Mutating a minibinder against a cupin domain protein

Our target was a cupin type-2 domain-containing protein from Chloroflexota.

Target sequence: MPTMQYVRREQSARARSESDIFIGQVSSQMLNANPQYRVSEVAFSAGGRTKWHTHTFHQVLVITEGRGVVATEDEERHVTPGDVLYIEPGTRHWHGAEPDAAMTHLSLNGEGETSW

Starting binder sequence: QSRLEPVIDLRNRLAAKLESPDPRERLDAATAILEYTVEQRDPDGDDDEEEIIRWWARVFARRIAKLTEDPDPEVAAEARRRLAEVEAEIAARR

Here is the predicted structure of the unmutated complex.
Amino acid sequence: MPTMQYVRREQSARARSESDIFIGQVSSQMLNANPQYRVSEVAFSAGGRTKWHTHTFHQVLVITEGRGVVATEDEERHVTPGDVLYIEPGTRHWHGAEPDAAMTHLSLNGEGETSW
Amino acid sequence: QSRLEPVIDLRNRLAAKLESPDPRERLDAATAILEYTVEQRDPDGDDDEEEIIRWWARVFARRIAKLTEDPDPEVAAEARRRLAEVEAEIAARR
Repeated sequence: MPTMQYVRREQSARARSESDIFIGQVSSQMLNANPQYRVSEVAFSAGGRTKWHTHTFHQVLVITEGRGVVATEDEERHVTPGDVLYIEPGTRHWHGAEPDAAMTHLSLNGEGETSW
Repeated sequence: QSRLEPVIDLRNRLAAKLESPDPRERLDAATAILEYTVEQRDPDGDDDEEEIIRWWARVFARRIAKLTEDPDPEVAAEARRRLAEVEAEIAARR
């Protein structure tokens, strides 16, 4: 009978991702076990990023370390720790680290699918 | 796909030099990465990979451009020369 889940984010708990949505080296750690409301930490090595993609779910990105980019078809936003980005379902976008700096963010994702 | 991995590999090998307190080391590293990135360009390309390669070129060109303002006049002059050479290479097409 759970009431609260606790996980401390730790670099050593991250696993390298093998998904082909990623370019370069990307690792992640799932921070909770609720499929309807998924929270993860994603760390991009310098130059690592996603391909262009869409989600059927709402997504929030919280930048926690480094320097990166979150881009839609209309905007390319350079991001640093403390920045929060809400990405509406169906918005074509990509995100990742700058070519010359690593970047880490939290992803807060609703339930649904990703297409790329 | 394959065009980006070698550029990422080179950047990773030069990571410490990109952050060196010595501006000449930073200039050399950024120049090497920029030149190699430009070599990977496809002048006729318009796909996602080409977009990324052009973005990489802009970032490393910007790092060199900052060095044109370095207090050491030899570093500043060399940074200007290297930027001009890369721009000429891009303008020569390919």

All structures and changes in binding described here are computed predictions, and none was checked by experiment.

Round 1. We began with E51Y, in the binder's third helix. The starting design had no reliable pose, so E51 had no known partners. The variant ranked lower and was dropped. It also lacked a pose, leaving no contacts to explain why.

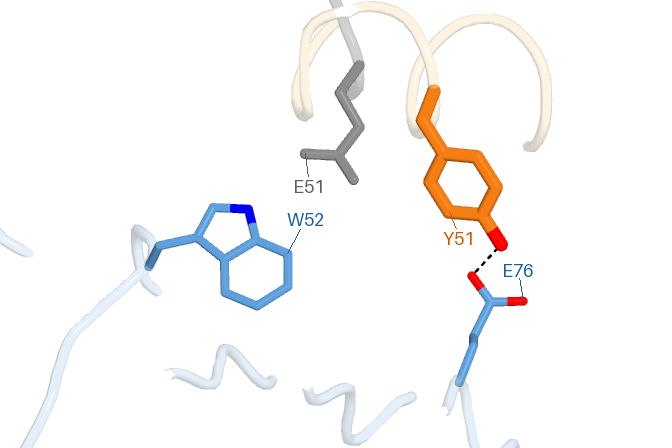
E51Y near target W52 and E76, with the old side chain in gray, the new one in orange and target residues in blue. The close-ups each come from a single predicted structure, whose polar contacts are dashed; a bond that most other predictions lack is treated as absent in the text.

Round 2. Next came E51F with W55I, one helical turn apart and both without assignable contacts. The pair scored below the starting design, and its placement remained too uncertain to suggest a reason.

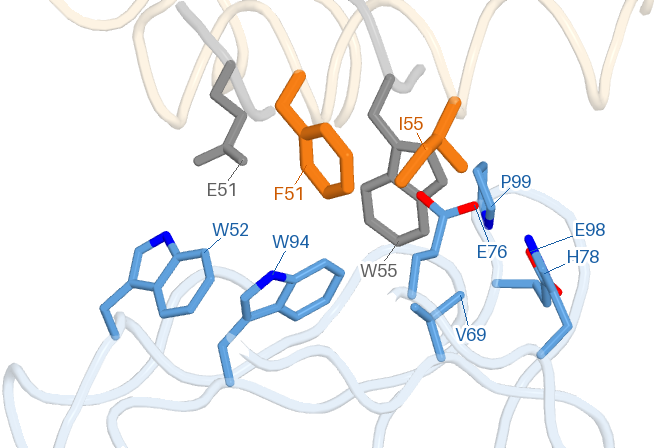
W55I and E51F, with target residues including W52, V69, W94 and P99.

Round 3. F60Y added a hydroxyl to another ring on helix 3 with no known partner. This was predicted to impair binding. There was still no dependable pose to interpret, and we kept the starting design.

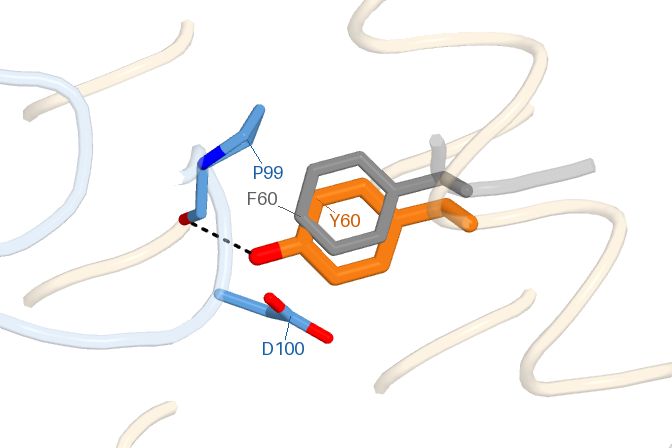
F60Y beside target P99 and D100.

Round 4. W56F and A61S changed two more helix 3 residues whose contacts were unknown. The variant ranked higher, and both mutations were carried forward. A pose now emerged, with F56 against target G47 and P99, while S61 made no lasting contact. The smaller ring may have fitted that surface better, though neither mutation was tested alone.

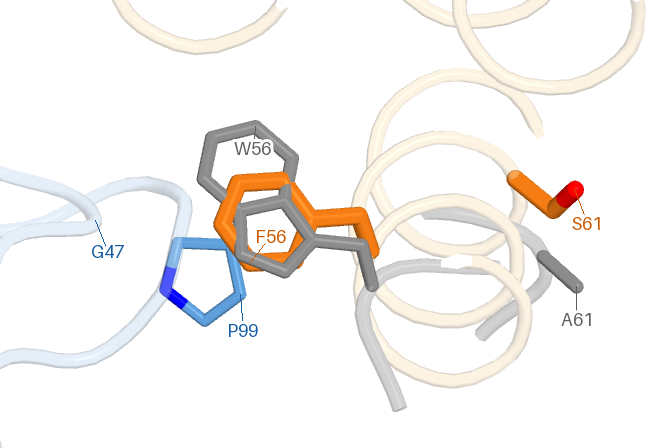
W56F and A61S, with target G47 and P99.

Round 5. We returned to F60Y, with F60 now resting on target P99 and D100. This time it was predicted to improve binding, and we kept it. Y60 preserved the packing and hydrogen-bonded to the P99 backbone, although binder E5 lost a bond to the backbone of target G24. The hydroxyl probably paid off only once the ring was held near a partner.

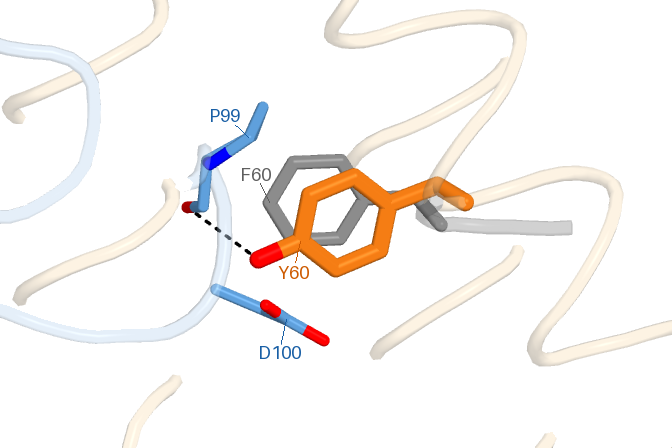
F60Y with target P99 and D100.

Round 6. On helix 1, I8L altered a side chain that lay against target G24. It scored below the best design so far. L8 touched target G47 instead, and binder R63 picked up contact with target D100. Leucine branches farther from the backbone, which may have suited this spot less well.

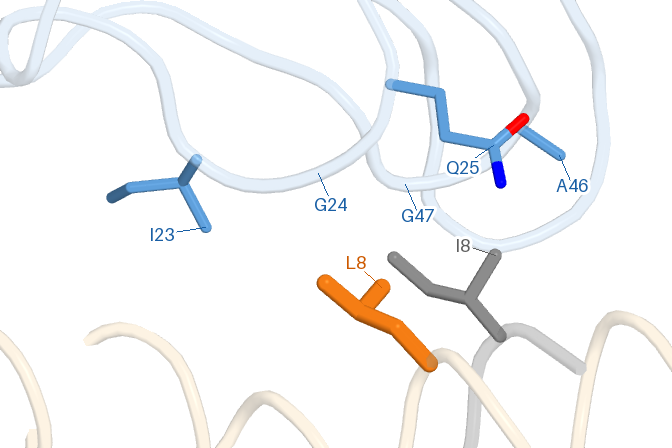
I8L among target I23, G24, Q25, A46 and G47.

Round 7. I8Q was paired with F56W, changing the residue on target G24 and the ring on target G47 and P99. The result was expected to be a much weaker binder. The pose became unreliable, and this round alone could not say which mutation was responsible.

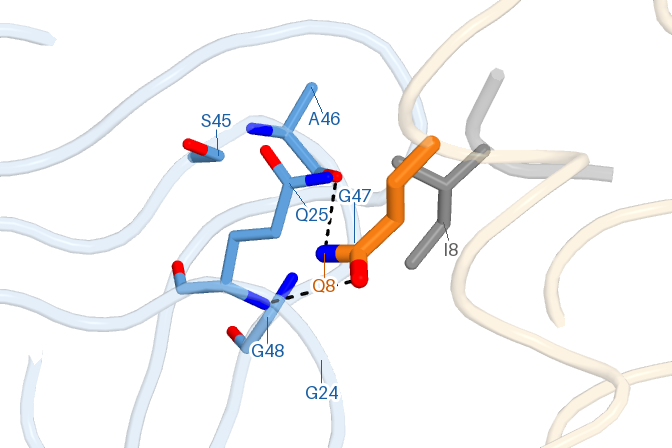
I8Q near target G24, Q25, S45 and A46.

Round 8. E5I and F56M replaced an acid touching target G24 and, again, the ring on G47 and P99. Together they ranked far lower, with no trustworthy pose. Losing either the charge or the flat, rigid ring could have mattered.

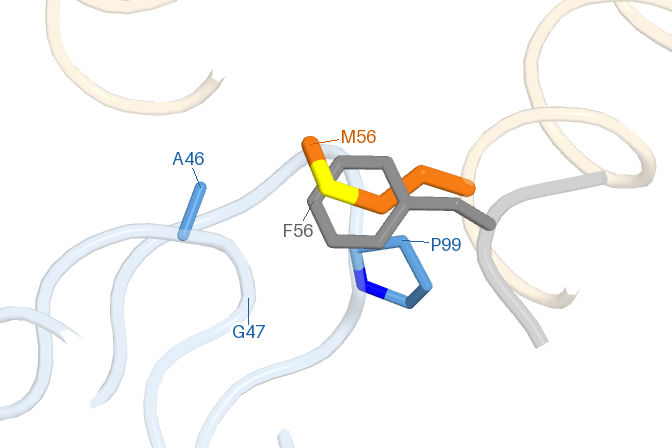
F56M with target A46, G47 and P99.

Round 9. I8T put a smaller, polar residue where isoleucine met target G24. The variant scored far below the best design so far and could not be placed with confidence. Threonine may have been too short to pack well or reach a hydrogen-bonding partner.

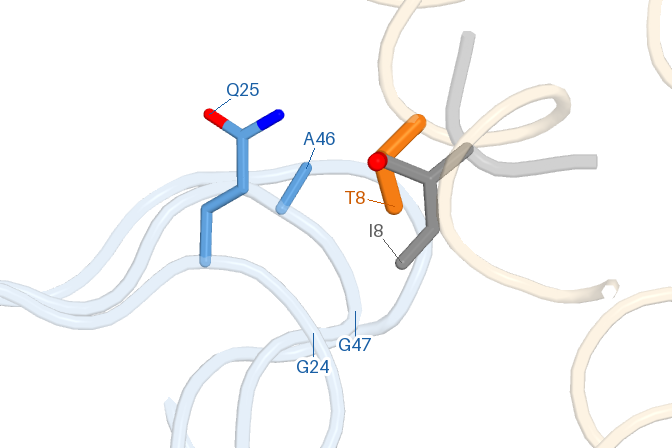
I8T near target G24, Q25, A46 and G47.

Round 10. Then came I8Q by itself, at the same contact with target G24. It was predicted to improve binding greatly and was kept. Q8 packed against target G24 and Q25 and hydrogen-bonded to the backbones of Q25 and A46. Binder E5, I52 and F56 gained packing on target Q25, G47 and A46, respectively, while Y60 lost its packing on D100. Glutamine's reach and amide apparently let it bridge two target loops. That pointed to F56W as the problem in round 7.

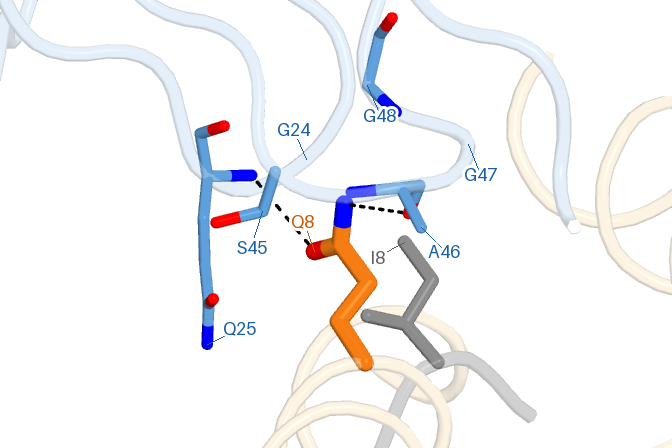
I8Q with target G24, Q25, S45 and A46.

Round 11. E5R reversed the charge of a residue that now formed a salt bridge with target R16 and touched G24 and Q25. The design ranked lower. R5 kept the packing and made a backbone hydrogen bond to Q25, but that probably could not make up for the lost salt bridge.

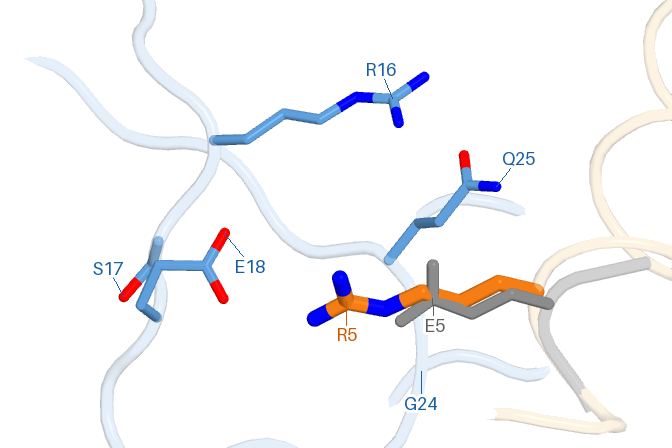
E5R near target R16, G24 and Q25.

Round 12. Q8I and Y60W changed the residue bonded to the backbones of target Q25 and A46, and the one bonded to P99 and D100. This variant was expected to be a far weaker binder. The pose shifted: I8 touched G47, W60 merely packed on P99 and D100, and binder D48 met target W52 and R92. Binder E5 also lost its salt bridge. Removing hydrogen bonds from both helices probably loosened the original placement.

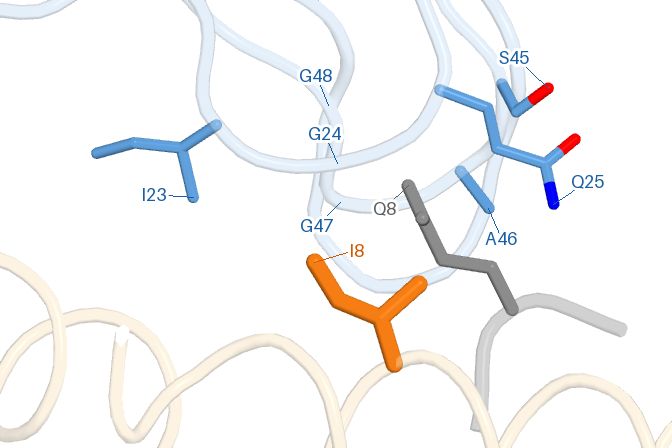
Q8I among target residues including G24, Q25, A46 and G47.

Round 13. V59I slightly enlarged a helix 3 residue sitting on target P99 and D100. It scored below the best design so far. I59 kept those partners, but binder Y60 lost its hydrogen bond to D100 and R63 lost its packing there, suggesting that the extra carbon crowded the loop.

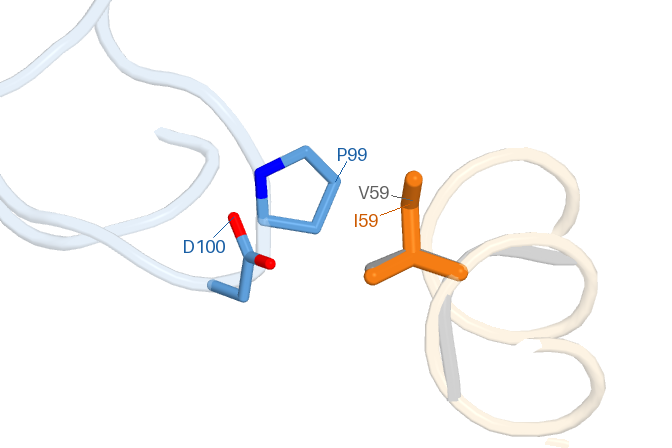
V59I against target P99 and D100.

Round 14. V59H brought a polar ring to that same contact with P99 and D100. It was predicted to impair binding severely. H59 did hydrogen-bond to D100, but binder E19 came close to that like-charged residue, L4 left target I23, and E5 lost target R16 and Q25. Making room for the ring may have displaced helix 1.

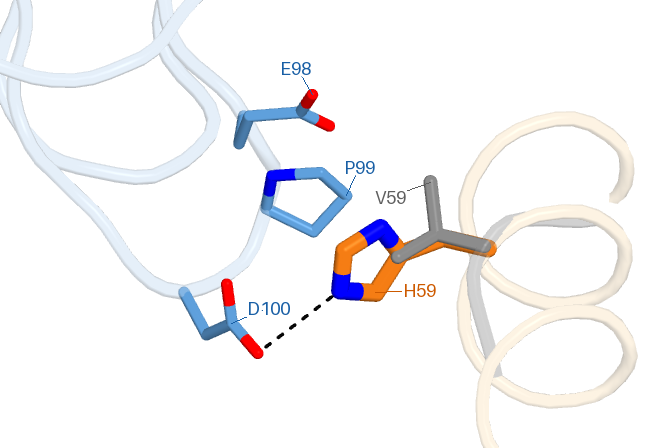
V59H with target E98, P99 and D100, the old binder laid onto the new pose.

Round 15. R11Y, on helix 1, replaced an arginine that touched target A46 and bonded to the D100 backbone. The variant ranked higher and became the best design so far. Y11 lay across A46, D100 and A101, and its broad ring probably covered these loops better. Binder Y60 traded its bond to D100 for packing, and R63 moved near the like-charged target R67.

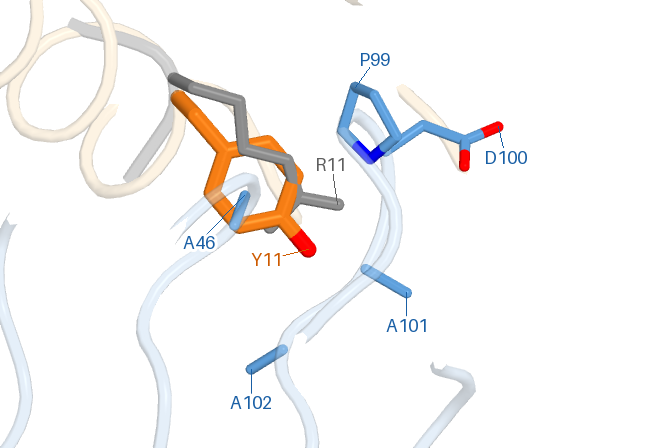
R11Y with target A46, D100 and A101.

Round 16. R63Y changed that helix 3 arginine, which sat near target R67 but also packed on D100 and formed a salt bridge with it. The design scored far below its parent. Y63 still touched and hydrogen-bonded to D100, yet helix 1 lost contacts with target I23 and Q25. The salt bridge was apparently worth more than relief from the nearby positive charge.

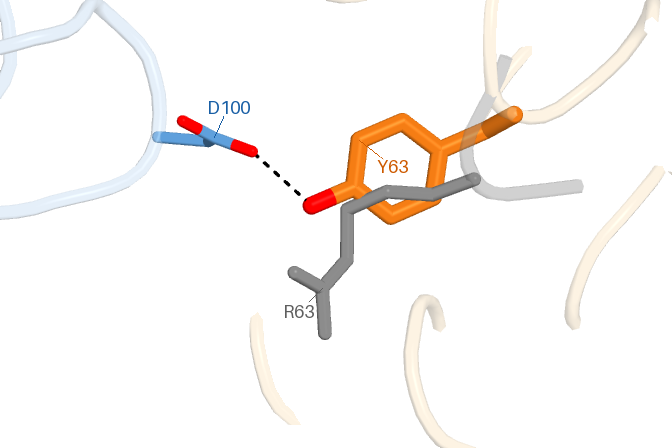
R63Y beside target D100.

Round 17. E51F and V59Y altered a residue that only grazed target R49 and the valine on P99 and D100. A much weaker binder was expected from this pair. F51 remained peripheral and Y59 bonded to D100, while binder W55 came away from target W94 and E98, and Y11 from A101. Crowding at position 59 again seemed plausible, although E51F may have contributed.

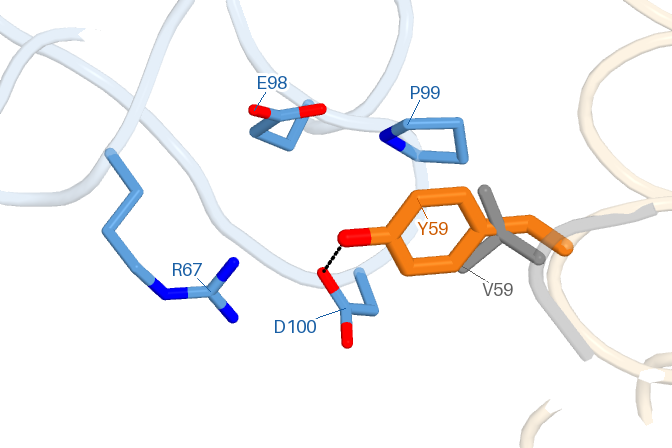
V59Y near target R67, E98, P99 and D100.

Round 18. Y60F removed the hydroxyl bonded to the backbone of target P99. It was predicted to impair binding. F60 still packed on P99 and D100, and binder Y11 gained a bond to the D100 backbone. As in round 5, the hydroxyl's bond seemed to matter.

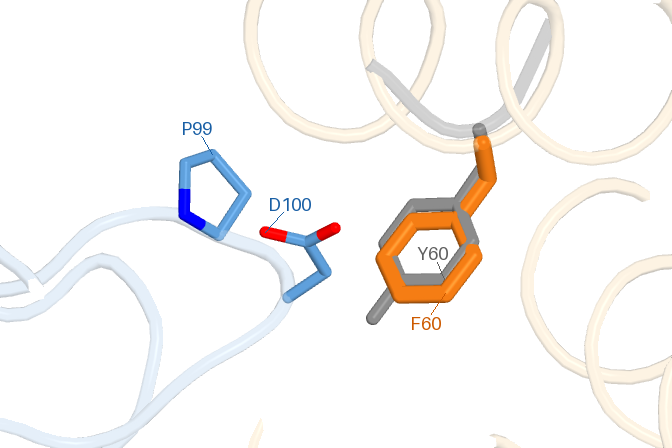
Y60F with target P99 and D100.

Round 19. Q8M and R63L put hydrophobic residues in place of the glutamine bonded to target Q25 and A46 and the arginine paired with D100. The variant ranked far lower and had no reliable pose. Both sets of polar contacts were probably missed, but their effects could not be separated.

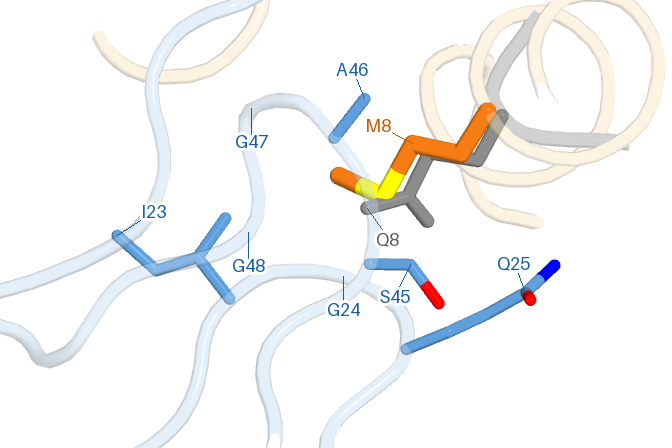
Q8M near target G24, Q25, S45 and A46, the variant laid onto the earlier design's pose.

The best design overall came from round 15 and carried I8Q, R11Y, W56F, F60Y and A61S. It ranked far higher than the start and had a confidently predicted interface.

Final binder sequence: QSRLEPVQDLYNRLAAKLESPDPRERLDAATAILEYTVEQRDPDGDDDEEEIIRWFARVYSRRIAKLTEDPDPEVAAEARRRLAEVEAEIAARR

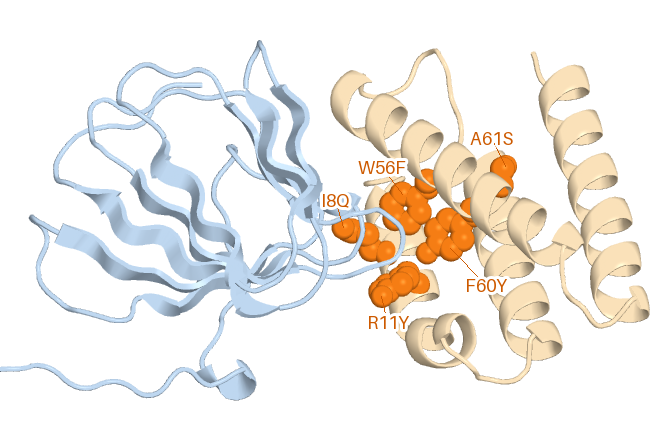
The final complex, with the target in pale blue, the binder in pale orange and side chains differing from the start as orange spheres.

So what did this target want? On binder helix 1, the predictions favored glutamine at position 8 to bond with the backbones of target Q25 and A46, an acid at 5 to pair with R16, and tyrosine at 11 to cover A46, D100 and A101. Binder L4 on target I23 and binder D9 on target Q25 added contacts that were never varied.

On helix 3, they favored phenylalanine at 56 against target A46, G47 and P99, a small valine at 59, tyrosine at 60 to reach the P99 backbone, and arginine at 63 to pair with D100. Binder W55 lay on target V69, W94, E98 and P99, and binder D48 and I52 on target I23, though none of these was tested alone.

The predictions argued against tryptophan at 56, hydrophobic or short residues at 8, a positive charge at 5, and losing the hydroxyl at 60 or the charge at 63. They also disfavored extra bulk at 59, even when it brought a new hydrogen bond.